Engineer: The target is a HEAT repeat domain-containing protein from Aquimarina.

Target sequence: MKNQLVKILNNWDGKHIEYLINCYDQYADDNTFFDILIEITYGQTELQTATTWIIKHHYDGKKSLSESLADQLLSSINQLKNWGAKLHILQLLPKIHITKNTVNPVDQFVRKCLNDDNKFVRAWSYQGLYEVSKHIPEYESELRSLCKRAMQTESASIRSRVRKVLSILDDSKNDISHKIQQ

Starting minibinder: MSVSESTLALALEALKIYVGEDDVDEESFVIVVSNAKSEEELIEKFKRYLSLLFDDDEIADIMEIVKKKEEQQ

Analyst: Every structure and binding effect here is computed, not measured.

Engineer: Is the first trial, binder substitutions Asp23Gln and Lys45Glu, likely to gain or lose affinity?

Analyst: Likely to lose a great deal. Loop residue 23 gives up its salt bridge to target Lys119 and hydrogen-bonds to target Arg163 in a different pose. Position 45, in helix 3, loses a faint contact with target Glu18. Removing one acid and adding another near Glu18 may disfavor the original arrangement.

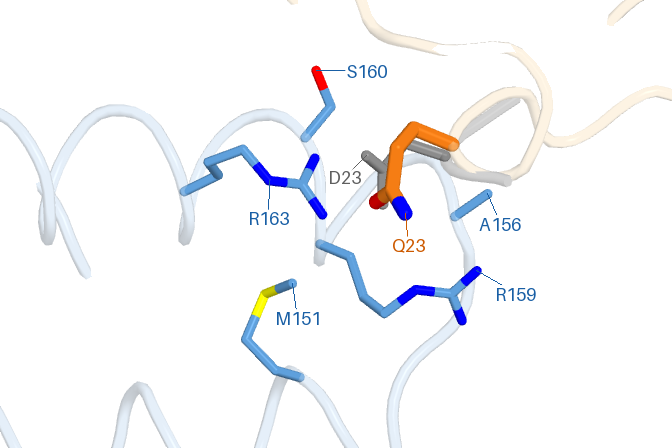
Asp23Gln near target Arg159, Ser160 and Arg163, with the old binder overlaid on the new pose; the old side chain is gray, the new orange and target residues blue. The close-ups each come from a single predicted structure, whose polar contacts are dashed; the discussion ignores those that don't recur across predictions.

Engineer: Is the Tyr18His, Val19Tyr, Lys45Val variant a stronger binder?

Analyst: No, it's predicted to be far weaker. In helix 1, Tyr18 hydrogen-bonded to target Ser160, while Val19 met target Lys119 and Phe120. None of the three replacements holds a lasting contact. Tyrosine may be too bulky at 19, but the effects can't be separated.

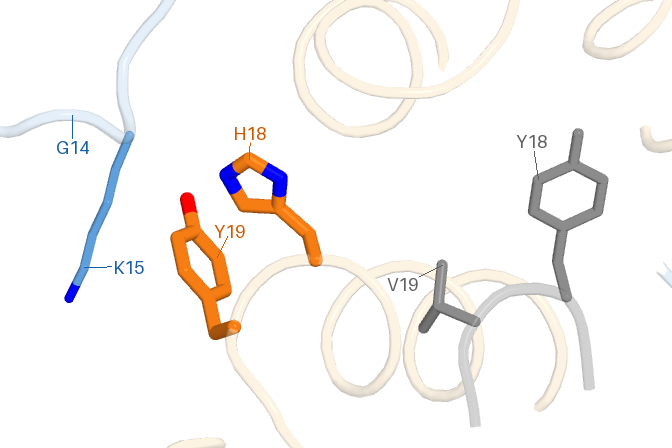
Val19Tyr and Tyr18His with target Gly14 and Lys15, the old binder overlaid on the new pose.

Engineer: Is binding diminished with Tyr18Val, Leu53Ile and Asp61Gly?

Analyst: Yes, sharply, in the prediction. The pose changes, and the links to target Ser160 and Lys164 from positions 18 and 61 disappear. Residue 53, in helix 3, keeps target Phe120 but leaves Trp83 and Gln91. Glycine could also destabilize helix 4.

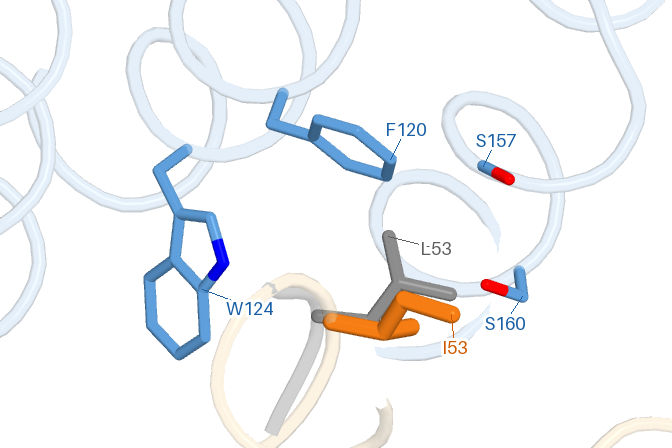
Leu53Ile with target Phe120, Trp124, Ser157 and Ser160, the old binder overlaid on the new pose.

Engineer: What is the expected outcome of Asp55Gly with Asp57Ser?

Analyst: Likely much impaired relative to the running best, still the starting design. Loop residue Asp55 paired with target Lys56 and Lys95, and helix 4's Asp57 with target Arg161 and Lys164. Those salt bridges vanish, as does binder Glu58's hydrogen bond to target Trp124. Removing both acids probably leaves this basic surface poorly matched.

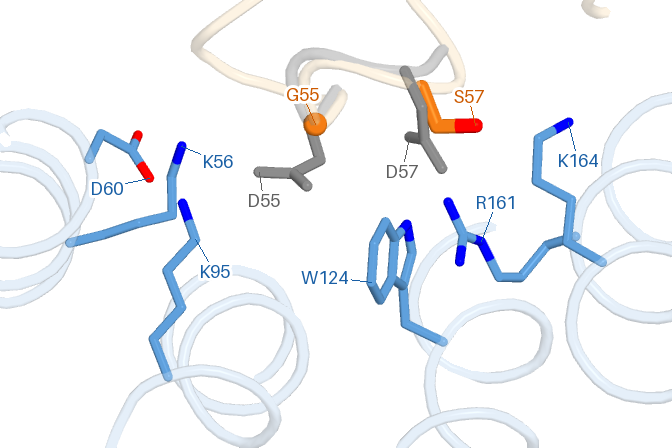
Asp55Gly and Asp57Ser with target Lys56, Lys95, Arg161 and Lys164.

Engineer: Is Val32Ile, Leu52Phe, Phe54His predicted to bind more strongly?

Analyst: No, it appears to bind far more weakly, in another pose. Residue 52 moves from target Trp12 and Ile17 to Trp83, Leu87 and Phe120. Residue 32, in helix 2, leaves target Lys15 and His16, and loop residue 54 loses its packing against Phe120. The original site may not accommodate a ring at 52.

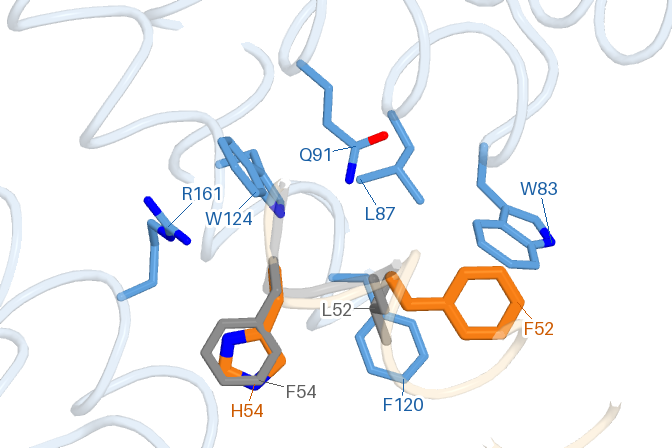
Leu52Phe and Phe54His with target Trp83, Leu87 and Phe120, the old binder overlaid on the new pose.

Engineer: Would Arg48Glu with Leu52Lys gain or lose affinity?

Analyst: Likely lose it. At 48, in helix 3, a salt bridge to target Glu18 becomes an encounter between like charges. Lys52 hydrogen-bonds to target Gly14's backbone but gives up Trp12. Repulsion and lost hydrophobic packing are both plausible costs.

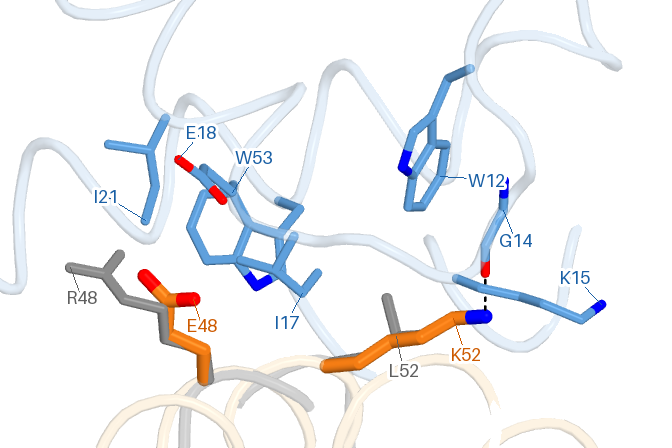
Leu52Lys and Arg48Glu with target Trp12, Gly14, Ile17 and Glu18.

Engineer: Does Ser51Leu with Phe54Trp make a stronger binder?

Analyst: No, a much weaker one is predicted. Leu51 adds contact with target Ile17 and keeps the backbone bond to target Trp53, while Trp54 still meets Phe120. However, binder Tyr18 and Asp57 lose their bonds to target Ser160 and Lys164. The extra bulk may nudge the binder out of place.

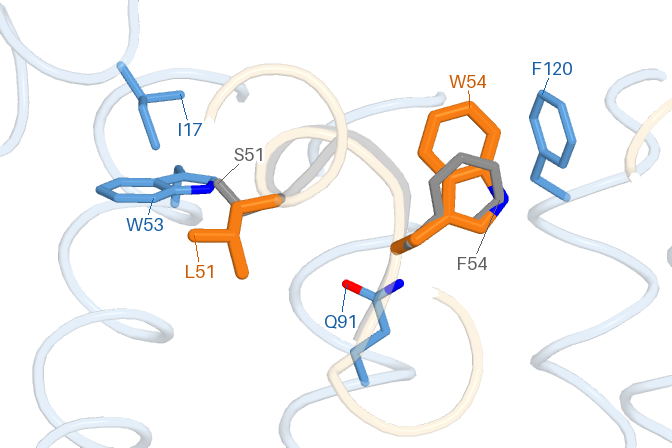
Ser51Leu and Phe54Trp with target Ile17, Trp53, Gln91 and Phe120.

Engineer: Do Leu52Ile and Leu53Phe diminish binding?

Analyst: Yes, predicted binding drops steeply. Both backbone hydrogen bonds survive, to target His88 and Gln91, but Ile52 trades target Trp12 for Lys15, and Phe53 loses Phe120. Shape seems to matter here beyond hydrophobicity.

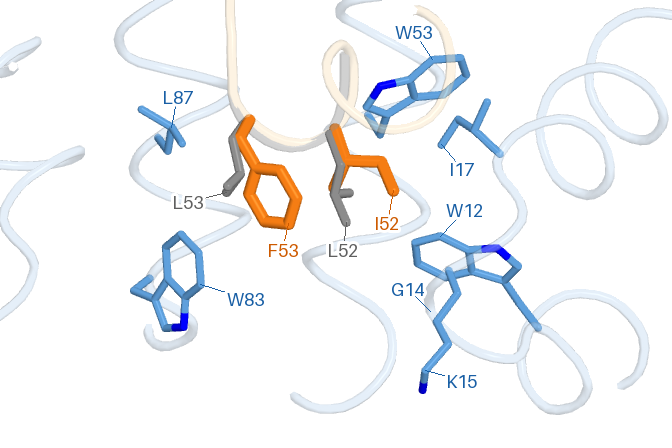
Leu52Ile and Leu53Phe with target Trp12, Lys15, Ile17 and Trp83.

Engineer: How should Phe54Met with Glu58Asp compare with the running best?

Analyst: Binding is likely much impaired. Met54 only grazes target Phe120. In helix 4, Asp58 keeps the salt bridge to target Arg161 but loses glutamate's hydrogen bond and packing with Trp124. Aspartate is probably too short, and methionine lacks a flat aromatic face.

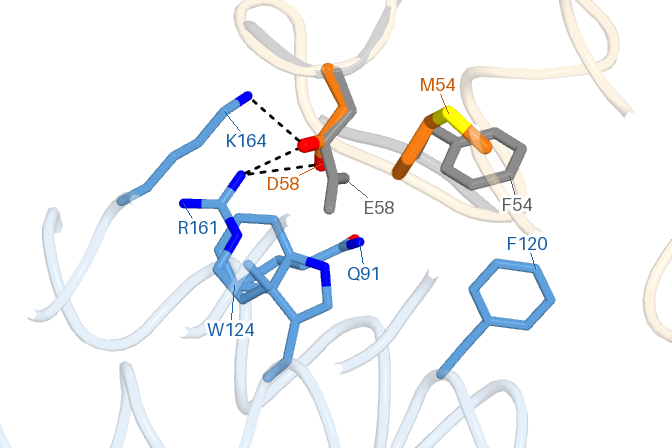
Glu58Asp and Phe54Met with target Phe120, Trp124 and Arg161.

Engineer: Is Ile31Glu with Leu53Thr predicted to bind more strongly?

Analyst: Yes, it appears to, and both substitutions enter the running best. Helix 2's Ile31 only brushed target Lys15, whereas glutamate forms a salt bridge with it. The smaller Thr53 lets go of target Trp83 but retains Phe120 and the backbone bond to Gln91. The charge pair is a plausible contributor, though neither substitution appears alone.

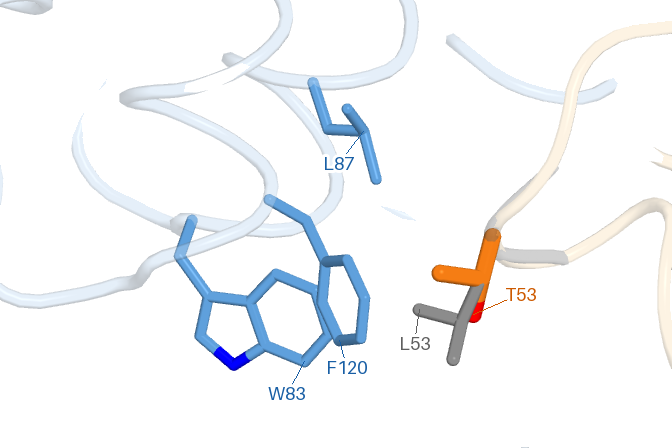
Leu53Thr with target Trp83, Leu87 and Phe120.

Engineer: Is Arg48Leu with Asp55Ser likely to gain or lose affinity?

Analyst: Likely neither, so the running best stands. Leu48 exchanges its salt bridge for packing against target Ile17, Glu18 and Ile21, while binder Lys45 takes over pairing with Glu18. Ser55 loses target Lys56 and Lys95 but keeps Trp124. Relief from nearby target Asp60's negative charge may offset that loss.

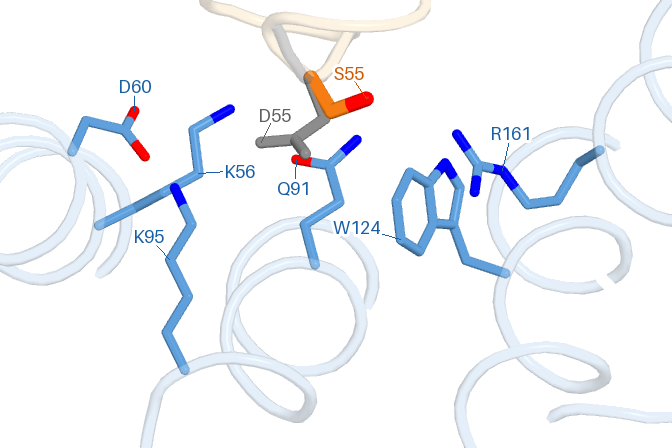
Asp55Ser with target Lys56, Asp60, Lys95 and Trp124.

Engineer: Is the Val3Pro, Arg48Leu, Asp61Glu variant stronger?

Analyst: No, it's predicted to bind about as well and isn't kept. Position 3 stays off the interface, and Leu48 packs as in the previous trial. Glu61 preserves the salt bridge to target Lys164 and gains a hydrogen bond to Ser160, which binder Tyr18 loses. These look like even exchanges.

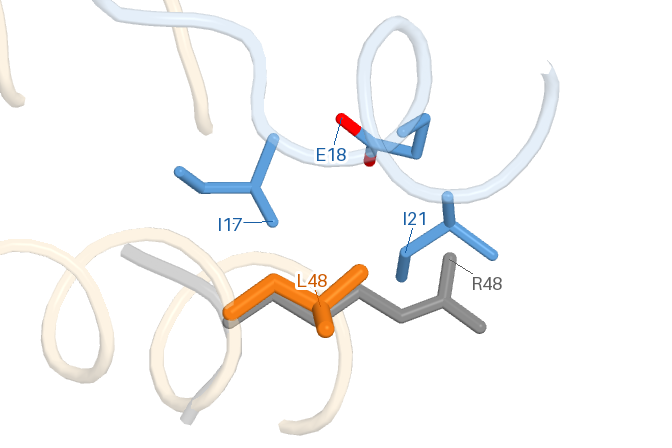
Arg48Leu with target Ile17, Glu18 and Ile21.

Engineer: Is binding diminished with Asp23Leu, Asp55Ser and Asp57Glu?

Analyst: Yes, it's predicted to be. Leu23 rests against target Lys119 and Phe120 but cannot form aspartate's salt bridge. Ser55 again gives up its lysine partners. Glu57 retains target Arg161 and Lys164, though binder Glu58 loses Arg161. Since Asp55Ser was tolerated earlier, leaving Lys119 unpaired is a reasonable suspect.

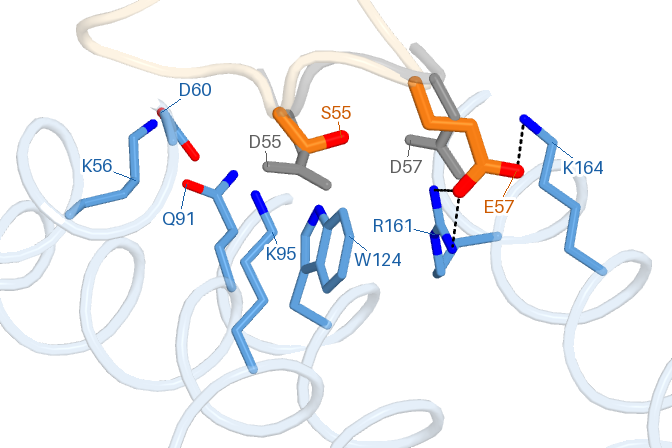
Asp55Ser and Asp57Glu with target Lys56, Lys95, Arg161 and Lys164.

Engineer: What outcome is expected for Val19Ser with Arg48Asn?

Analyst: Binding is likely comparable, and the running best is unchanged. Ser19 keeps valine's backbone bond to target Lys119 and its contact with Phe120. Asn48 replaces the salt bridge to target Glu18 with a hydrogen bond and touches Ile17. Position 48 apparently needn't be positive.

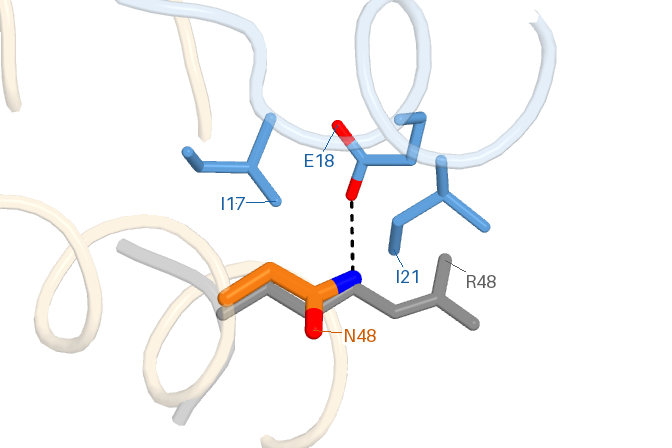
Arg48Asn with target Ile17, Glu18 and Ile21.

Engineer: Is Tyr49Arg, Asp56Leu, Asp57Glu predicted to bind more strongly?

Analyst: Yes, it appears stronger and becomes the running best. Helix 3's Arg49 reaches target Lys15, where tyrosine had no stable contact. In helix 4, Leu56 lies against target Asp60, which aspartate faced with a like charge. Glu57 keeps both salt bridges and adds packing against target Lys164. Meanwhile, binder Glu21 replaces Asp23 as target Lys119's partner. Removing repulsion probably helps, but no substitution is isolated.

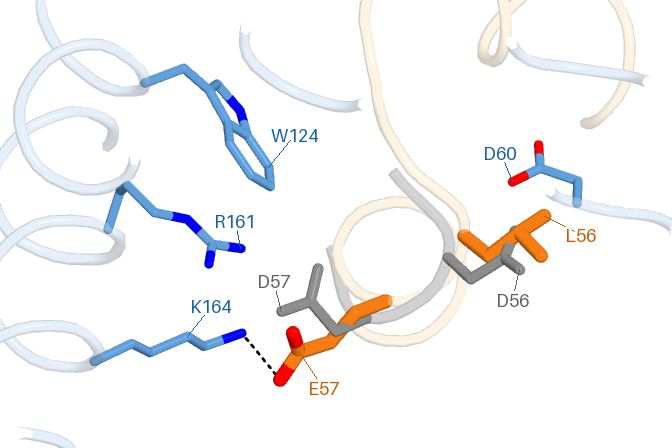
Asp57Glu and Asp56Leu with target Asp60, Trp124, Arg161 and Lys164.

Engineer: Would Glu21Arg, Val32Ala and Phe54Leu gain or lose affinity?

Analyst: Likely lose it. Loop residue 21 drops its salt bridge to target Lys119, although binder Asp23 resumes that role. Ala32 scarcely reaches target Lys15 and His16. Leu54 only skims target Phe120 and loses the backbone bond to Lys56. Thinner packing at both sites may explain the decline.

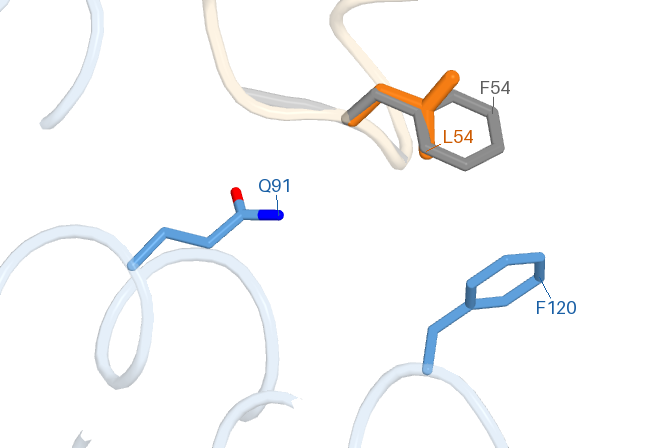
Phe54Leu with target Gln91 and Phe120.

Engineer: Which design is best overall?

Analyst: The one carrying Ile31Glu, Tyr49Arg, Leu53Thr, Asp56Leu and Asp57Glu. It is predicted to bind better than the start, with a confidently modelled interface.

Final sequence: MSVSESTLALALEALKIYVGEDDVDEESFVEVVSNAKSEEELIEKFKRRLSLTFDLEEIADIMEIVKKKEEQQ

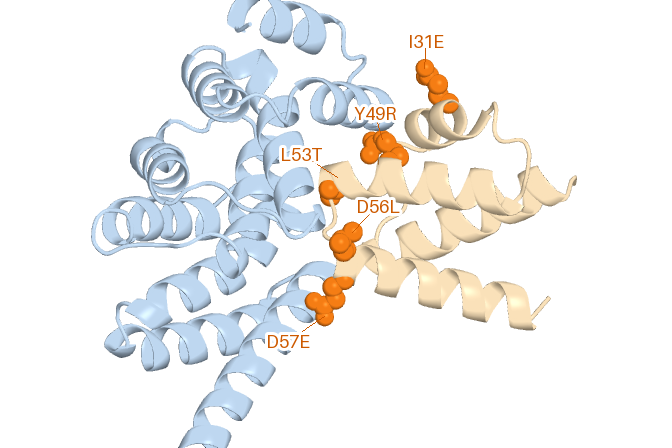
The final complex, with the target pale blue, the binder pale orange and side chains that differ from the start as orange spheres.

Engineer: What does this target want from a binder?

Analyst: The predictions favor a closely fitted center at binder positions 51 to 54: serine beside target Trp53, leucine against Trp12 and Ile17, then threonine and phenylalanine against Phe120. Their backbones bond to target Trp53, Lys56, His88 and Gln91, and binder Val32 adds packing against Lys15 and His16.

Around that center, they favor acids facing the target's basic residues: binder 31 for Lys15, 21 or 23 for Lys119, and 57 and 61 for the Arg161 and Lys164 patch. Glutamate at 58 reaches target Trp124, and leucine at 56 suits the spot beside target Asp60. Position 48 accepts arginine, leucine or asparagine, and 55 can take serine.

They argue against acids facing target Glu18 or Asp60, extra bulk at 51 to 53, and replacing binder Leu52 or Phe54. Every trial combines substitutions, so these preferences remain inferences.